# A nanobody against a DUF3168 domain-containing protein

Target, a DUF3168 domain-containing protein: MTGDLHAWLLDRLSNDAALVADLGDPPRVFDRPPPRRALPSVYVGRIEVADWSTDDARGQAVSVVIHAYARGPGRTDIDRIVAGIESTLTDAVPATAQSTRIVLATPVAISTAYERGQAAFHATLRLRFLCAAAGA

Starting nanobody, numbered sequentially along the chain: QVQLQESGGGLVQAGGSLRLSCAASGSTSNIVLMGWYRQAPGKQRELVAAITVTGARFYANSVKGRFTISRDNAANTVYLQMNSLKPEDTAVYYCNVLLFDDDDRPRHYWGQGTQVTVSS

All structures and binding outcomes here are computed predictions, and none comes from measurement.

## V32→Y

The binder's V32, in CDR1, only grazes the target's L130. Tyrosine here brings a predicted loss. The ring reaches target L104, T106, R128 and L130 and hydrogen-bonds to T106, so the contacts do not explain the result. A larger contact area need not mean a better fit.

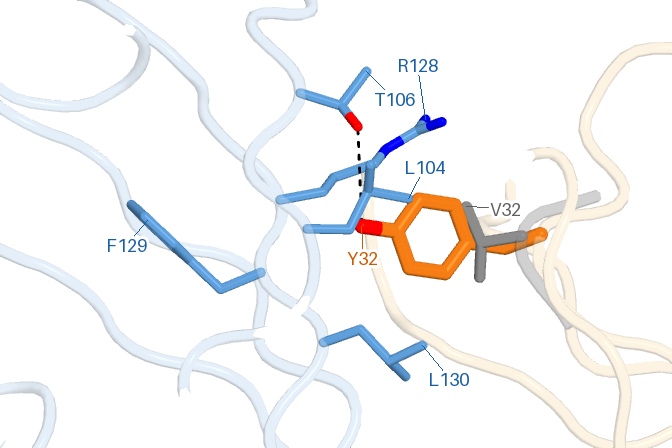
V32→Y near target L104, T106, R128 and L130, with the old side chain gray, the new one orange and target residues blue. Here and below, any dashes link polar atoms that lie close in one sampled model; the text follows the consensus of the predictions, so the two can differ.

## F58→Y

In CDR2, the binder's F58 rests against target W52, V103, A132 and A136. The mutant shows a predicted gain and becomes the parent sequence. Tyrosine keeps all these partners but V103, while binder F100 picks up target A61. The retained ring probably still suits this nonpolar patch, though the hydroxyl has no evident partner.

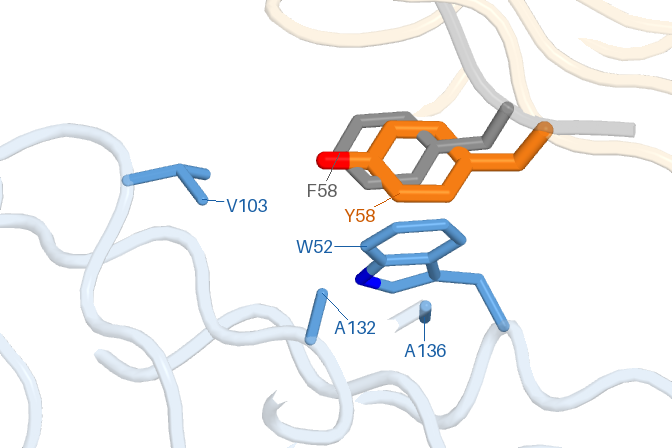
F58→Y with target W52, V103, A132 and A136.

## L98→V + R105→W

Both mutations fall in CDR3. Binder L98 lies against target W52 and A61, while binder R105 touches target E48, close to the like-charged R46. A large predicted loss follows, and no reliable binding pose emerges. Valine may be too short, or tryptophan too bulky.

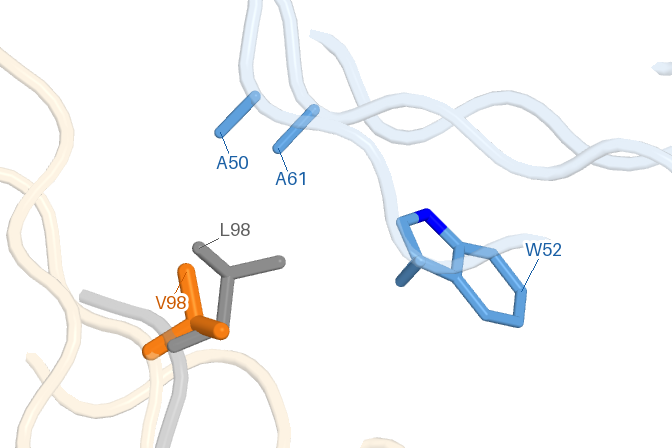
L98→V, overlaid on the parent's pose, with target A50, W52 and A61.

## L98→S

Here binder L98, the neighbor of target W52 and A61, changes alone. The predicted loss is large, and the model cannot place the nanobody with confidence. Small, polar serine presumably leaves bare the hydrophobic surface that leucine covers.

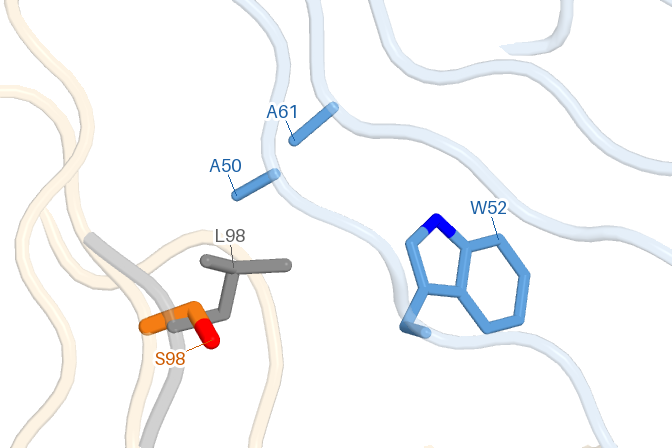
L98→S, superimposed on the parent's pose, beside target A50, W52 and A61.

## L98→M + R105→H

This mutant replaces binder L98, against target W52 and A61, and R105, against target E48. It too suffers a large predicted loss. Methionine keeps leucine's partners and adds target A50, and histidine hydrogen-bonds to E48, so the contacts offer little explanation. Methionine's flexibility or the loss of arginine's charge near E48 could be responsible.

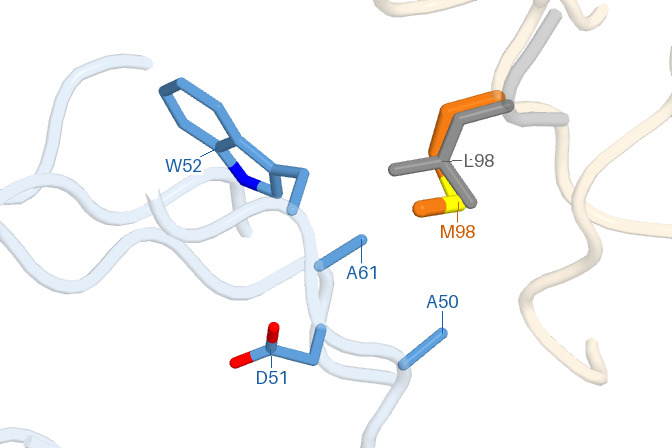
L98→M among target A50, D51, W52 and A61.

## T54→D + D102→E

Binder T54, in CDR2, brushes target L104, and D102, in CDR3, has no lasting contact. Predicted binding is essentially unchanged, and the parent sequence stays. Aspartate also just brushes L104 and glutamate finds no partner, suggesting that both positions are peripheral.

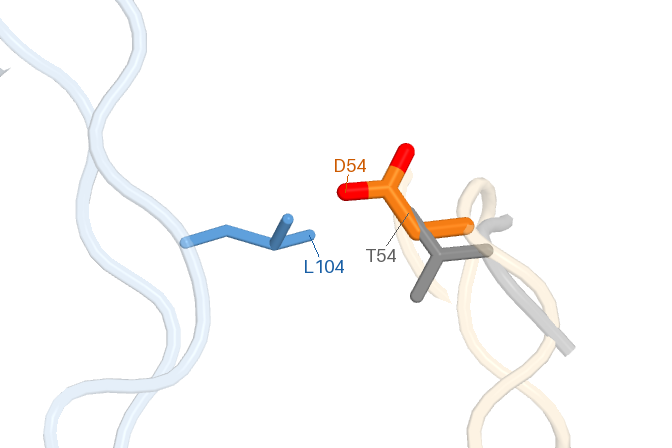
T54→D near target L104.

## L98→K

Lysine takes the place of binder L98 against target W52 and A61. The result is a large predicted loss, with no dependable pose. Lysine has ample length, but burying its charge on a nonpolar surface is probably costly.

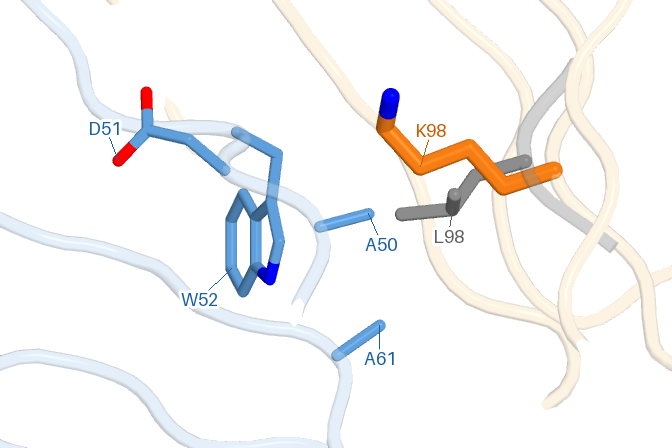
L98→K, laid onto the parent's pose, with target A50, D51, W52 and A61.

## A56→E + R57→P

Neither A56 nor R57, in the binder's CDR2, touches the target consistently. Together the mutations give a predicted gain, and both enter the parent sequence. E56 forms a salt bridge with target R101, while P57 makes no steady contact. The charge pair is a plausible cause, but proline may also help by stiffening the loop.

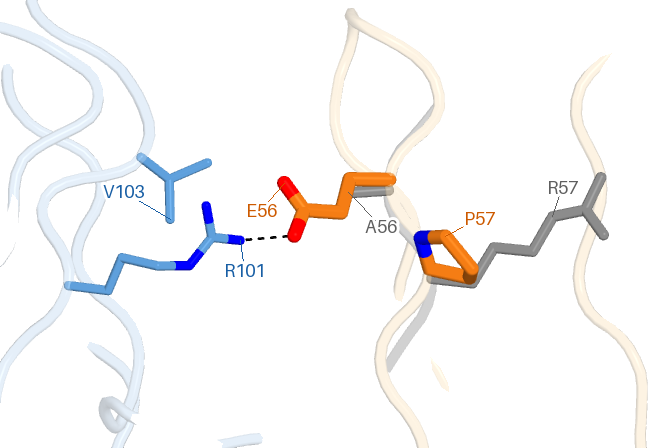
A56→E + R57→P with target R101 and V103.

## G55→D + D103→Y

The binder's G55, in CDR2, has no regular partner, and its D103, in CDR3, skims target R46. There is no clear predicted change, so neither mutation is kept. The new aspartate remains unpaired and the tyrosine merely skims target R126, apparently too little to matter.

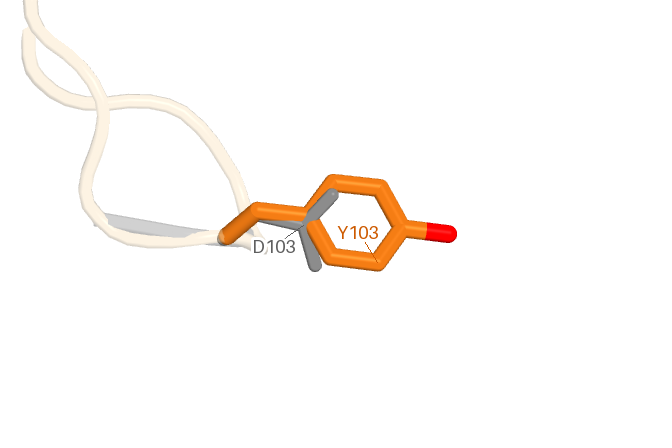
D103→Y, with no target residue near enough to be drawn.

## Y59→F + F100→G

Binder Y59, in CDR2, makes only glancing contact with target T54, whereas F100, in CDR3, sits against target A61, V62, S63 and R128. The pair incurs a large predicted loss and yields no convincing pose. Glycine is the likelier culprit, since it removes a well-packed ring and loosens the backbone, but it is not tested alone.

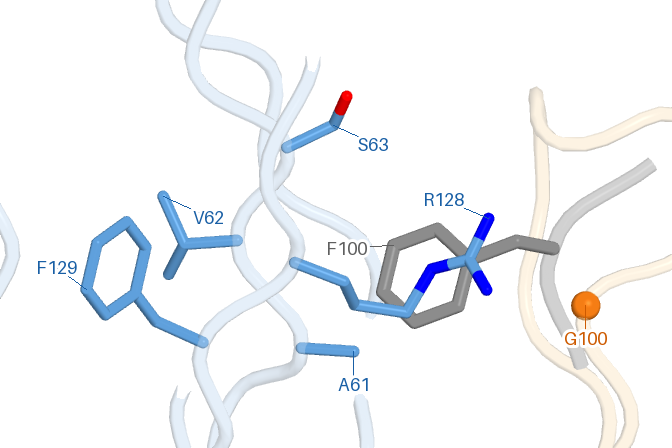
F100→G beside target A61, V62, S63, R128 and F129.

## P106→L

The binder's P106, in CDR3, nestles against target E48, V49, A50 and A61. Leucine causes a large predicted loss, leaving the pose unresolved. Proline's compact ring probably both fits this strand surface and holds the loop in shape, which hydrophobicity alone cannot do.

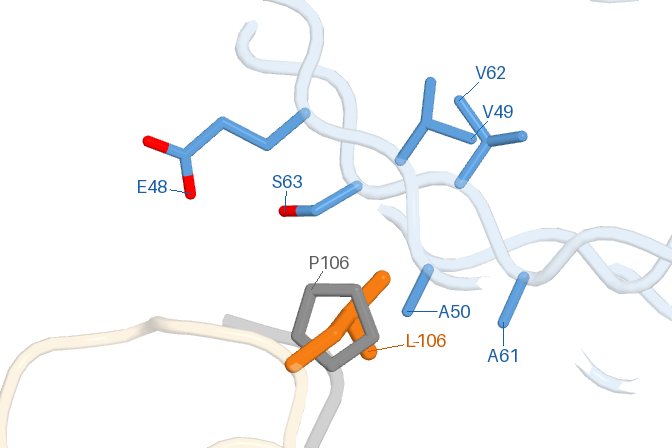
P106→L with target E48, V49, A50, A61, V62 and S63.

## Y58→K + L98→V

In the current parent sequence, binder Y58 touches target W52 and A132 and hydrogen-bonds to R101. Binder L98 still meets target W52 and A61. The mutant shows a large predicted loss. Lysine hydrogen-bonds to the backbone of target W52, A57 and R58, but valine loses W52 and hardly reaches target A50 and A61. The new polar bonds seem a poor exchange for the two hydrophobic side chains.

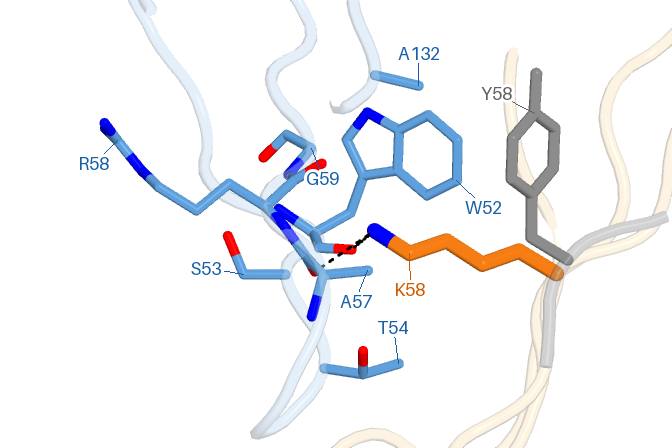
Y58→K with target W52, S53, T54, A57, R58 and A132.

## T52→V + Y58→K

Binder T52, in CDR2, leans on target L130, and Y58 contacts target W52, A132 and R101. The outcome is a predicted loss. Valine retains L130, while lysine again binds the target backbone and gives up A132 and R101. The loss is milder than in the previous mutant, hinting that L98→V adds to the damage there.

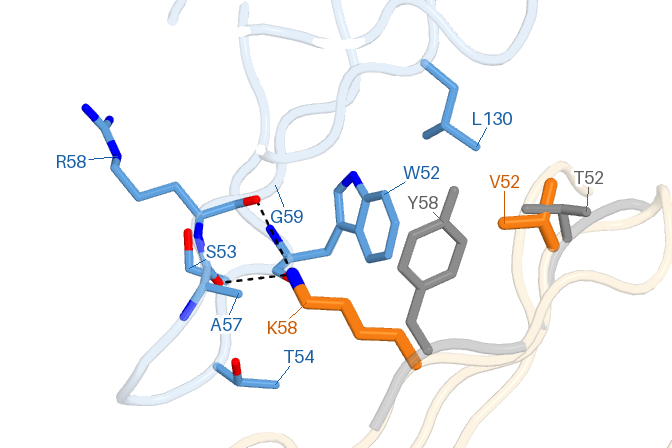
T52→V + Y58→K near target W52, T54, A57, R58 and L130.

## L33→I + P106→L

The binder's L33, in CDR1, touches target W52, and its P106 lies along target E48, V49, A50 and A61. The predicted loss is large, without a trustworthy pose. P106→L does as much alone, so this mutant reveals little about isoleucine.

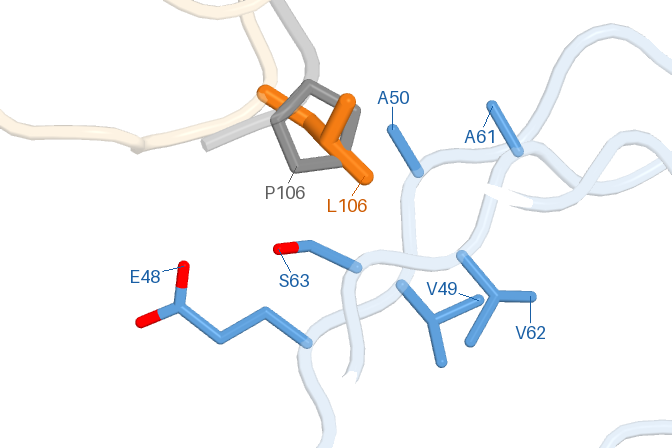
P106→L against target E48, V49, A50, A61 and S63.

## L33→S + D104→T

Binder L33 contacts target W52. Binder D104, in CDR3, hydrogen-bonds to target S63, touches R126 and forms a salt bridge with R128. Replacing both produces a large predicted loss and no settled pose. Serine offers less hydrophobic surface and threonine has no charge, and either change might account for it.

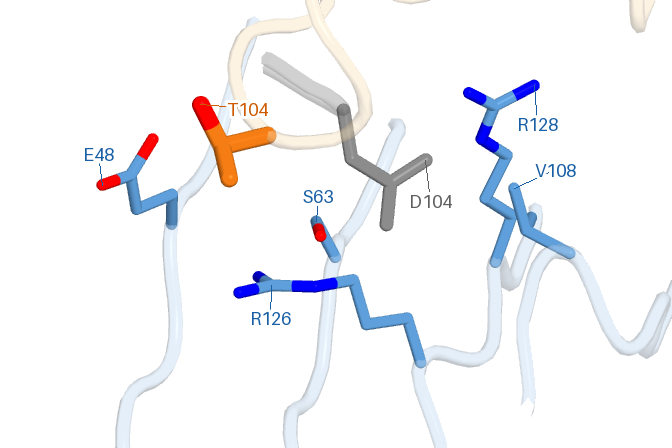
D104→T with target E48, S63, R126 and R128.

## Y58→W + P106→V

These mutations replace binder Y58, beside target W52, A132 and R101, and P106, beside target E48, V49, A50 and A61. Again there is a large predicted loss. The nanobody shifts, with tryptophan keeping only target W52 and valine only target A50, and binder N30 loses its hydrogen bond to target R128. A bulkier ring or a less constrained CDR3 may disturb the fit.

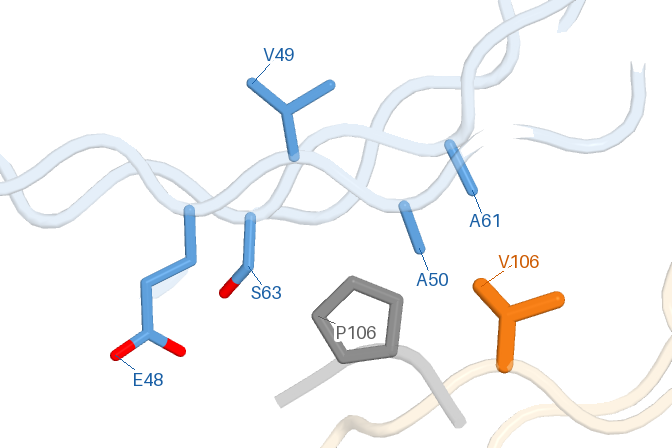
P106→V near target E48, V49, A50, A61 and S63.

## A50→G + Y58→I

In CDR2, binder A50 lightly touches target W52, while Y58 engages target W52, A132 and R101. This combination leads to a large predicted loss, and the pose becomes uncertain. Branched isoleucine may be unable to replace a flat ring, or glycine may destabilize the nanobody's strand.

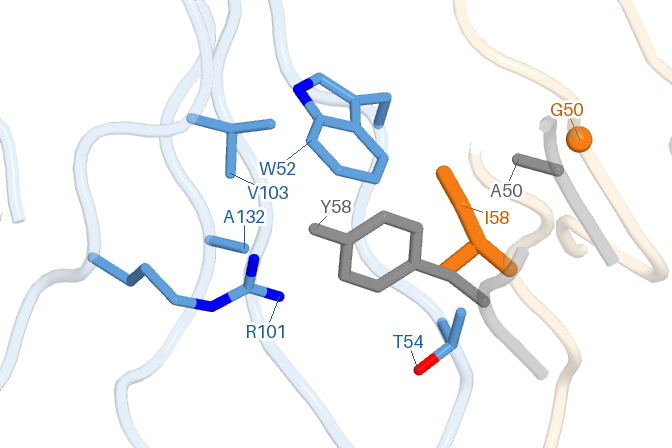
A50→G + Y58→I with target W52, T54, R101, V103 and A132.

## N30→H + Y58→F

Binder N30, in CDR1, hydrogen-bonds to target R128. Binder Y58 does so to target R101 while resting on W52 and A132. The mutant delivers a predicted gain, and both mutations are kept.

Both hydrogen bonds disappear: histidine only grazes R128, and phenylalanine retains just the packing. Binder D104 gains a salt bridge with target R126 and gives up a hydrogen bond to S63. That new charge pair may help, but neither mutation can take the credit alone. Tyrosine's earlier advantage may depend on the surrounding sequence.

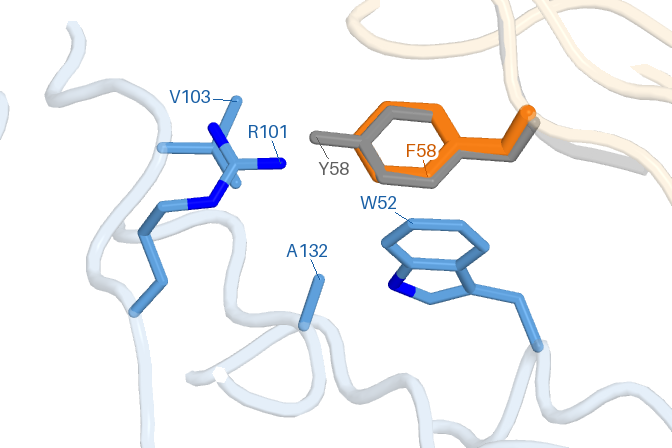
Y58→F with target W52, R101, V103 and A132.

## The resulting nanobody

This last mutant is the best overall, with a confidently modelled interface and a large predicted gain over the start. It carries N30→H + A56→E + R57→P, with position 58 back to phenylalanine.

Final sequence: QVQLQESGGGLVQAGGSLRLSCAASGSTSHIVLMGWYRQAPGKQRELVAAITVTGEPFYANSVKGRFTISRDNAANTVYLQMNSLKPEDTAVYYCNVLLFDDDDRPRHYWGQGTQVTVSS

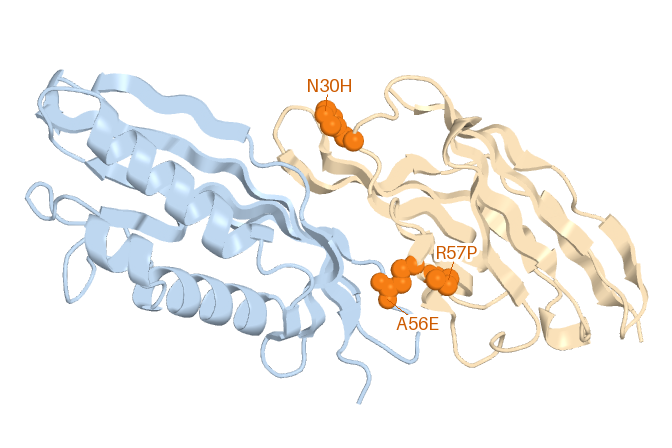
The final complex, with the target pale blue, the binder pale orange and side chains that differ from the start as orange spheres.

## What the target wants

The predictions favor a closely fitted hydrophobic core around the target's W52 and A61. On the binder, this means leucine at 98, proline at 106 and phenylalanine or tyrosine at 58. Binder L33 and F100 also appear worth keeping, although they change only in double mutants. Framework L47, untested, adds packing along target W52, S53 and T54.

Around this core, the favored designs set acidic side chains against arginines: binder E56, introduced together with P57, meets target R101, and binder D104 meets target R126 and R128. Binder positions 54, 55, 102 and 103 tolerate the substitutions tried, without predicted benefit.

The predictions argue against small polar or charged residues at binder position 98, against replacing P106, and against tyrosine at 32. Mutants with lysine, isoleucine or tryptophan at 58 also fare worse, though each carries a second mutation. Extra contacts alone do not bring a predicted gain, and the favored designs pair charges at the rim while preserving the shape of the core.